Designing a minibinder against a Sphingobacterium c-type cytochrome

The target is a c-type cytochrome from Sphingobacterium, or possibly one domain of it. The binding site spans two stretches of its chain, each partly helix and partly loop, and the binder is a helical protein of 93 residues.

Target sequence: MTVLNVSYTNFSKALFETKCSSCHATGRSASGRWTFSGYISVKDNIAKINNAVLVTKSMPLGSSLSAKEIELLDAWIKRNSPEN

Starting binder: SRMFEIMAGVSKYLLRNNEKPSDSILEMIFETHKELVRHADLDDPKGKELLMDLQYILLEEASPEKLREVAEELKKKPSLAGYAQSIENKLAN

Folding the sequences together gives this model.
């Protein structure tokens, strides 16, 4: 996928499963801040995700996104975070 | 330790219920995070989980000065450099 066709299903789902779900999935400690439970929950919390991951870069804890992951996530959000 | 167990409960409660700590609880969170970094076996998953939970709250609530102290303690352990980087990123942005 490219910055022109990036979507939840072809990119962001796997990124969030890899980087976020251990703390933000339903029942995990950080789920109260926002819950990762699928596309709708991500879409509802996109402003928080953008701020923490792309603006302040304080998340994920203990790891980082590669330059390509940052580029694709930013493009996805700027395309209004399409599911497909 | 008993303090780590108590603070694990406190931090999970705050995070799960989307609540902010009082100033005194925030200070306990800061000190407990420091004790974990200095003394805990962070190969233990429960210790690592507590570290992450406390750091999440610190990132949200601690002053920039306290965050700098947190980052400096983390940098003393090479295995925790990624956690220090998360704090330094917030301070820079």
């Amino acid at each position: 996928m490219t910055v022109l066709n990036v979507s939840y299903t072809n990119f962001s789902k796997a990124l969030f499963e890899t980087k976020c779900s251990s703390c933000h999935a339903t029942g995990r400690s950080a789920s109260g801040r926002w819950t990762f439970s699928g596309y709708i929950s991500v879409k509802d919390n996109i402003a928080k995700i953008n701020n923490a991951v792309l603006v302040t870069k304080s998340m994920p804890l203990g790891s980082s996104l590669s330059a390509k992951e940052i580029e694709l996530l930013d493009a996805w959000i700027k395309r209004n975070s399409p599911e497909n | 330790s008993r303090m780590f167990e108590i603070m694990a409960g406190v931090s999970k409660y705050l995070l799960r219920n989307n609540e902010k700590p009082s100033d005194s609880i925030l200070e306990m969170i800061f000190e407990t995070h420091k004790e974990l970094v200095r003394h805990a076996d962070l190969d233990d998953p429960k210790g690592k989980e507590l570290l992450m939970d406390l750091q999440y709250i610190l990132l949200e609530e601690a002053s920039p000065e306290k965050l700098r102290e947190v980052a400096e303690e983390l940098k003393k352990k090479p295995s925790l450099a990624g956690y220090a980087q998360s704090i330094e990123n917030k301070l820079a942005n």

The first stretch of the site runs from Ser22 to Arg33 and the second from Val55 to Ser63. Helix 1 of the binder and the loop after it face the first stretch, helix 5 faces the second, and helix 3 reaches both. Every structure and every change in binding described here is a computational prediction, not an experimental observation. Each mutant is made from the running best, initially the starting binder, and compared with it.

The K12R, E60F mutant is predicted to lose a great deal of affinity. In the starting binder, Lys12 only grazes the target's Ser29, while Glu60 lies against the target's Arg33 and forms a salt bridge with it. Phenylalanine cannot supply that negative charge, which is a plausible cause. However, the mutant has no reliable placement on the target, and the two mutations cannot be separated.

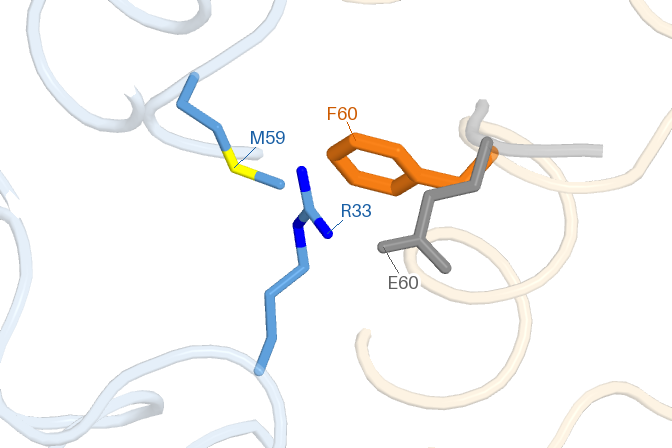
Close-up of E60F with target Arg33 and Met59, showing the old side chain in gray, the new one in orange and the target's residues in blue. In every panel, a dashed line is a polar contact in that particular model; the text counts only contacts that most of the models share.

Set against the running best, L15I is computed to underperform it by a wide margin. Leu15, in binder helix 1, rests against the target's Ser29 and Arg33; with isoleucine, no dependable complex emerges. The two side chains are equally large and hydrophobic, but isoleucine branches next to the backbone, so the loss probably reflects shape or a poorer fit to the helix.

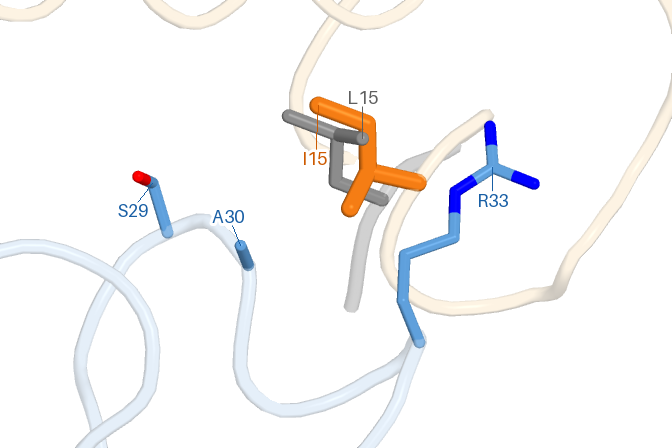
Close-up of L15I with target Ser29, Ala30 and Arg33.

For Q55R, the predicted direction of binding is steeply downward. Gln55, in binder helix 3, makes only glancing contact with the target's Leu61, and the arginine mutant finds no convincing binding mode. So light a contact does not explain the loss, though a longer, charged side chain may be hard to accommodate here.

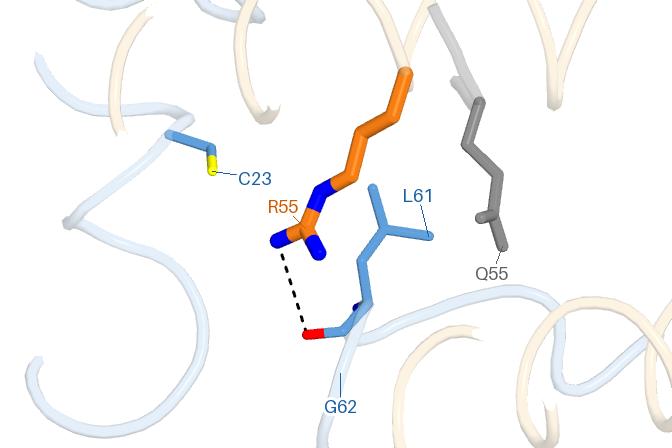
Close-up of Q55R with target Cys23, Leu61 and Gly62.

Per the model, S86N greatly enhances recognition of the target. Ser86, in binder helix 5, touches the target's Ser58 and hydrogen-bonds to the backbone of Pro60. Asn86 keeps these interactions, adds packing on Leu61 and extends the hydrogen bonding to the backbone of Gly62 and Ser63. An amide reaches farther than a hydroxyl and has separate donor and acceptor groups, which seems to suit this loop's exposed backbone. The mutant becomes the running best.

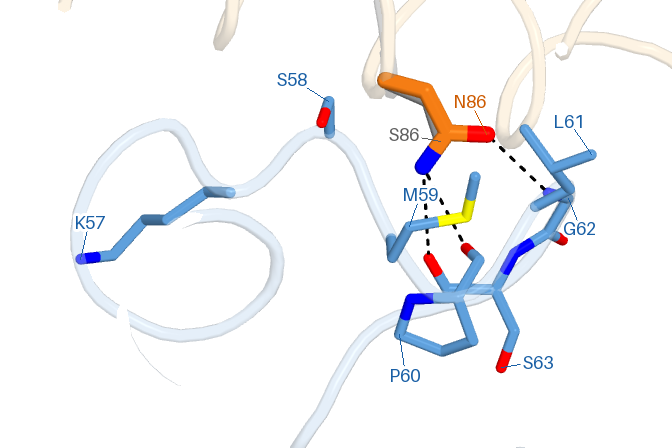
Close-up of S86N with the target segment from Lys57 to Ser63.

In terms of predicted binding, Q55Y with N89T makes the binder far inferior to the running best. Before the change, binder Gln55 lies against the target's Leu61, and binder Asn89 both touches Lys57 and hydrogen-bonds to its backbone. The mutant cannot be placed with confidence. Tyrosine may crowd the interface, or the shorter threonine may fail to reach the Lys57 backbone.

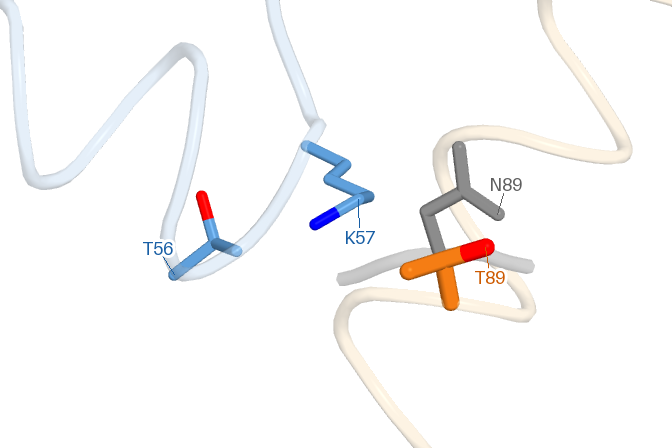
Close-up of N89T with target Thr56 and Lys57, with the mutant laid onto the earlier design's pose.

Following L15N and E49V, modelled binding is reduced. Binder Asn15 hydrogen-bonds to the target's Arg33 but gives up leucine's packing on Ser29 and Arg33. In helix 3, Glu49 forms a salt bridge with the target's Arg28, whereas Val49 has no lasting contact. Arg33 also loses its hydrogen bonds to the backbone of binder Leu14 and Glu19, and its packing with Glu60. One new polar interaction apparently does not repay so much disruption.

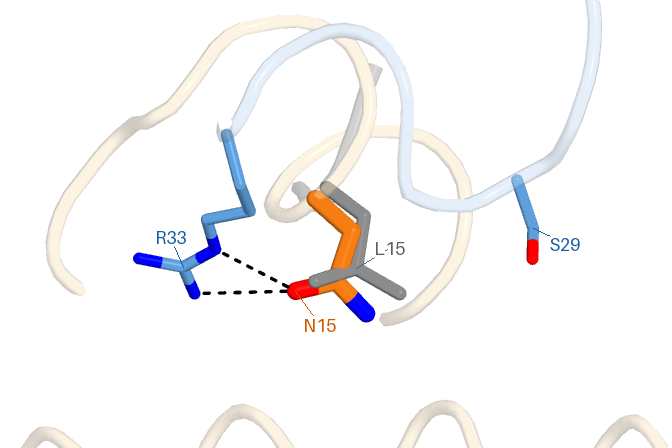
Close-up of L15N with target Ser29 and Arg33.

The G82N, K90L mutant is predicted to keep about the same affinity. Both positions are in binder helix 5. Where Gly82 merely brushes the target's Gly62, Asn82 sits against it and hydrogen-bonds to its backbone. Leu90 retains lysine's contact with Ser58 and adds Thr56. Meanwhile, binder Asn86 loses its hydrogen bond to the Ser63 backbone, so gains and losses may cancel. Neither mutation is carried forward.

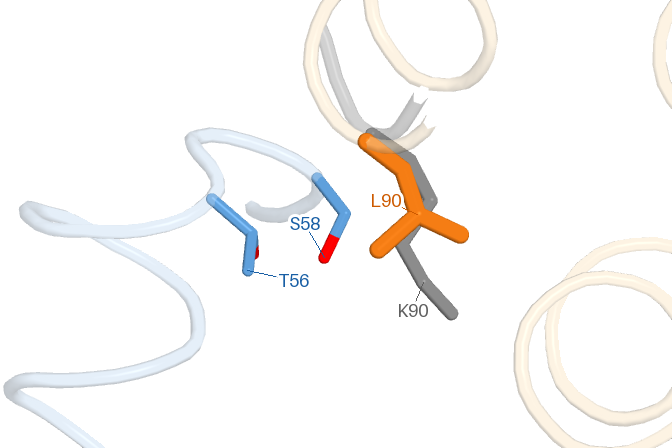
Close-up of K90L with target Thr56 and Ser58.

The pair Y56F and E60W stands far below the running best in the prediction. Binder Phe56 meets the same target residues as tyrosine: His24, Ala30, Arg33, Met59 and Leu61. Trp60 still lies against Arg33 but cannot form the salt bridge, and binder Leu14 and Leu15 lose their hold on that arginine too. As with E60F, removing the acid is a likely culprit, although the missing tyrosine hydroxyl may also matter.

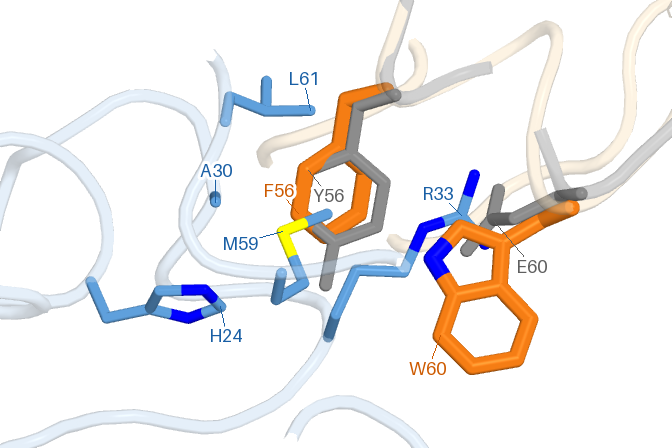
Close-up of Y56F and E60W with target His24, Ala30, Arg33, Met59 and Leu61.

With Q55K and Y56F, computed binding heads sharply downward. These neighbours in binder helix 3 both touch the target's Leu61 in the running best, and Tyr56 covers much of the site's centre. The mutant yields no trustworthy complex. The result echoes Q55R, which also puts a positive charge at position 55, but either mutation could be responsible.

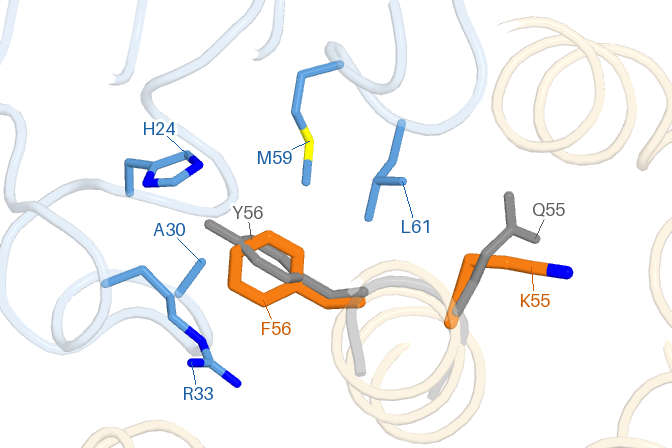
Close-up of Y56F and Q55K with target His24, Ala30, Arg33, Met59 and Leu61.

According to the model, R16Q with K20E probably improves recognition of the target. In the running best, binder Arg16 only skims the target's Ser29 and Gly32. Gln16 settles against Ser29, pairs with it backbone to backbone, and hydrogen-bonds to the backbone of Gly27, although binder Leu15 loses its backbone bond to Arg33. Position 20 has no persistent target contact as lysine or glutamate.

The contacts point to Gln16, but both mutations also make the binder less positive near an arginine-bearing surface, so neither can take sole credit. Both enter the new running best.

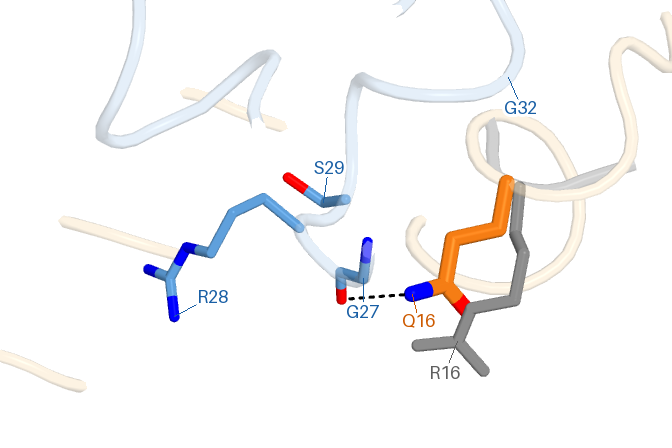
Close-up of R16Q with target Gly27, Arg28, Ser29 and Gly32.

For binding the target, Q16N with M52W is expected to leave the binder inferior to the running best. Binder Asn16 loses glutamine's hydrogen bonds to Gly27 and Ser29 and makes only faint contact with the loop, presumably because it is one methylene shorter. Trp52 keeps methionine's contact with the target's Leu61 and reaches Ser22 and Cys23, while binder Lys12 gains a hydrogen bond to Ser29. These additions do not appear to compensate.

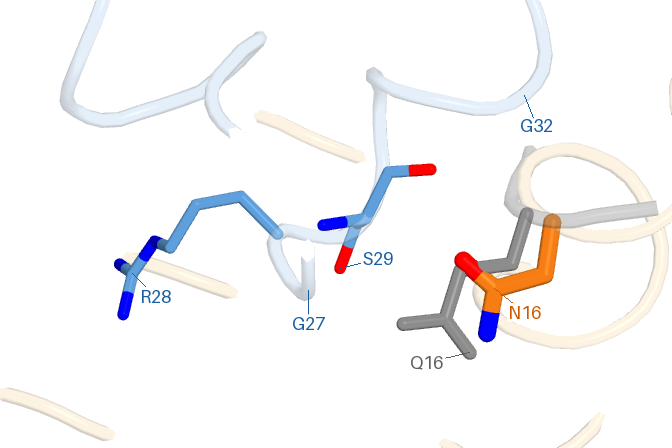
Close-up of Q16N with target Gly27, Arg28, Ser29 and Gly32.

After K12E and Y56F, predicted binding is greatly reduced. Binder Lys12 leans on the target's Ser29, but Glu12 makes no steady contact, and nearby Gln16 loses its hydrogen bonds to Gly27 and Ser29. Phe56 again keeps tyrosine's packing partners. The visible damage is therefore along helix 1, yet every mutant containing Y56F has fared badly, so the hydroxyl may matter in a way the contacts do not reveal.

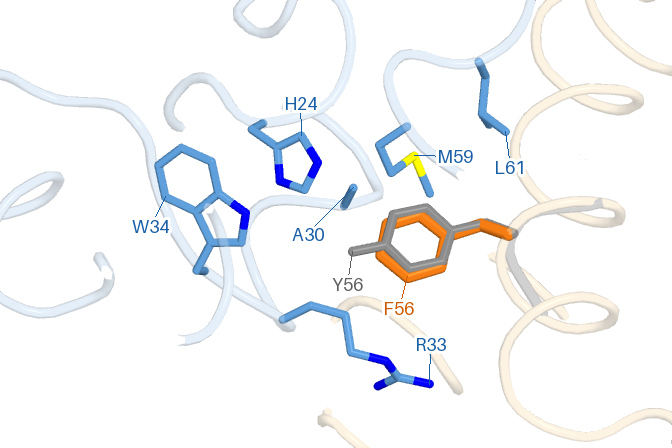
Close-up of Y56F with target His24, Ala30, Arg33, Trp34, Met59 and Leu61.

The N86W mutant is computed to lose affinity heavily. Binder Asn86 nestles against the target's Ser58 and Leu61 and hydrogen-bonds to the backbone of Pro60 and Gly62. With tryptophan, no credible bound structure appears. Its large ring probably neither fits this space nor reproduces the amide's bonding. Taken with S86N, this suggests that the position needs a compact polar side chain with enough reach.

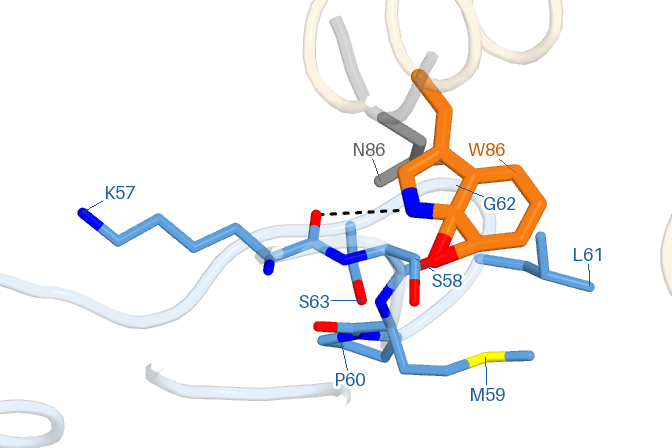
Close-up of N86W with the target segment from Lys57 to Ser63.

Compared with the running best, L15W with N93S is predicted to perform much worse. Binder Trp15 spreads over the target's Gly27, Arg28, Ser29 and Gly32 but abandons Arg33. Binder Leu14 loses its backbone bond to Arg33, and Gln16 loses its bonds to the loop. At the binder's C-terminus, Ser93 touches the target's Thr56 just as asparagine does. The likelier cause is thus the bulky ring, which seems to displace its neighbours.

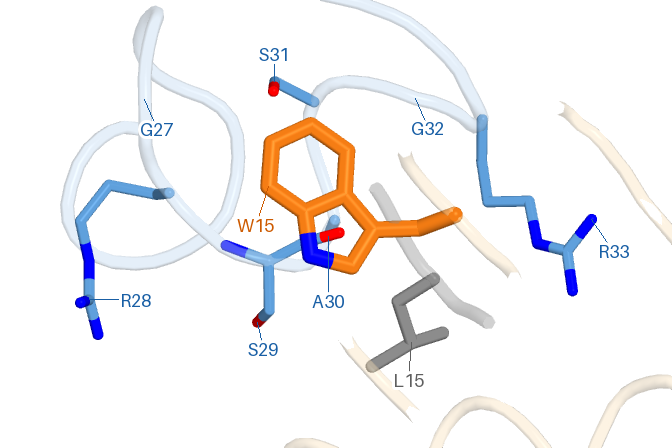
Close-up of L15W with the target segment from Gly27 to Arg33.

For E19L with M52K, the modelled direction of binding is upward. Binder position 19 hydrogen-bonds to the target's Arg33 through its backbone, so leucine preserves the interaction. Lys52 lies against the target's Leu61 as methionine does, presumably using its hydrocarbon stem. Binder Tyr56 gains contact with Leu61, while Leu15 loses contact with Ser29. These small shifts do not clearly explain the gain or assign it to either mutation. Both are carried into the running best.

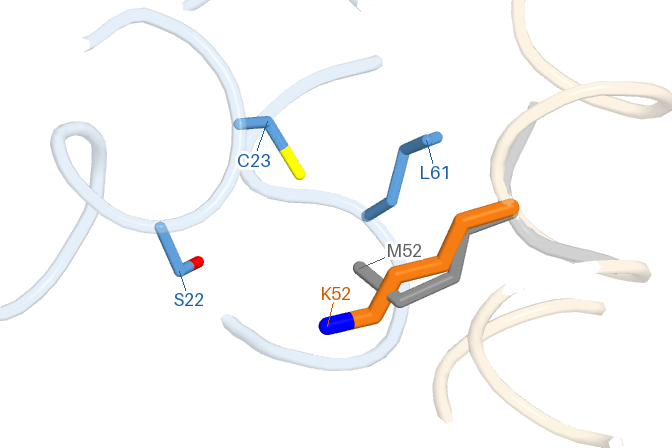
Close-up of M52K with target Ser22, Cys23 and Leu61.

In the model, Q55M with L59F severely impairs recognition of the target. Binder Met55 loses glutamine's slight contact with Leu61, while Phe59 extends leucine's packing on the target's Ser58 to Met59 and Leu61. Binder Lys52 and Tyr56 gain hydrogen bonds to Ser22 and His24, respectively. However, Leu15 shifts from Arg33 to Ser29, Asn18 leaves Gly32, and Leu19 loses its bond to Arg33. Added bulk on helix 3 may tilt the binder away from that arginine.

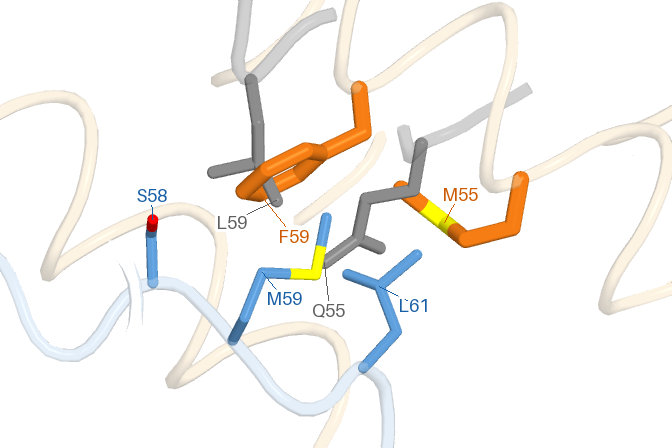
Close-up of L59F and Q55M with target Ser58, Met59 and Leu61.

The best design overall carries R16Q, E19L, K20E, M52K and S86N. It is predicted to bind far better than the starting binder, and its interface is modelled with confidence.

Final binder: SRMFEIMAGVSKYLLQNNLEPSDSILEMIFETHKELVRHADLDDPKGKELLKDLQYILLEEASPEKLREVAEELKKKPSLAGYAQNIENKLAN

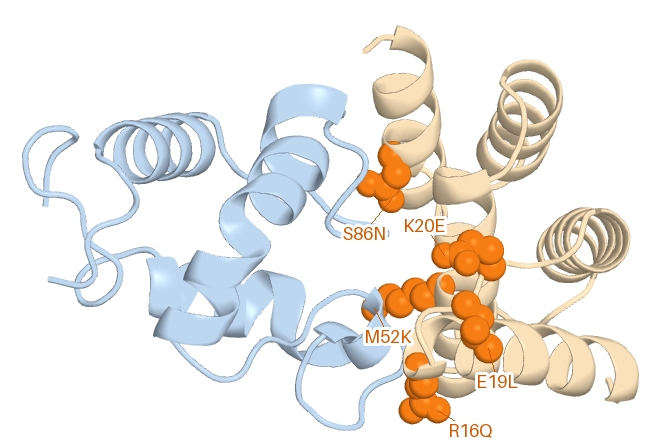
The whole final complex, with the target in pale blue, the binder in pale orange and the side chains that differ from the start as orange spheres.

The predictions favor a binder that surrounds the target's Arg33, with an acid at binder position 60, leucine at 15, a hydrogen bond from Asn18, and backbone bonds from positions 14 and 19. They also favor amides of suitable length against the target's exposed backbone: Gln16 at Gly27 and Ser29, Asn86 at Pro60 and Gly62, and Asn89 at Lys57. Of these, only Asn86 is shown to help on its own. In between, binder Tyr56 fills the centre, Lys52 and Tyr83 cover the target's Leu61, Leu59 meets Ser58, Asp53 bonds to Ser29, and Glu49 pairs with Arg28.

The predictions argue against replacing the binder's Leu15, even with isoleucine, and against arginine at 55 or tryptophan at 86. Mutants that replace Lys12, Tyr56 or Glu60, or put other residues at 55, also fare poorly, though always alongside a second mutation. Positions 82 and 90 appear more tolerant. Above all, a larger side chain that touches more of the target is not favored when it comes at the expense of the interactions with Arg33 or the loop backbone.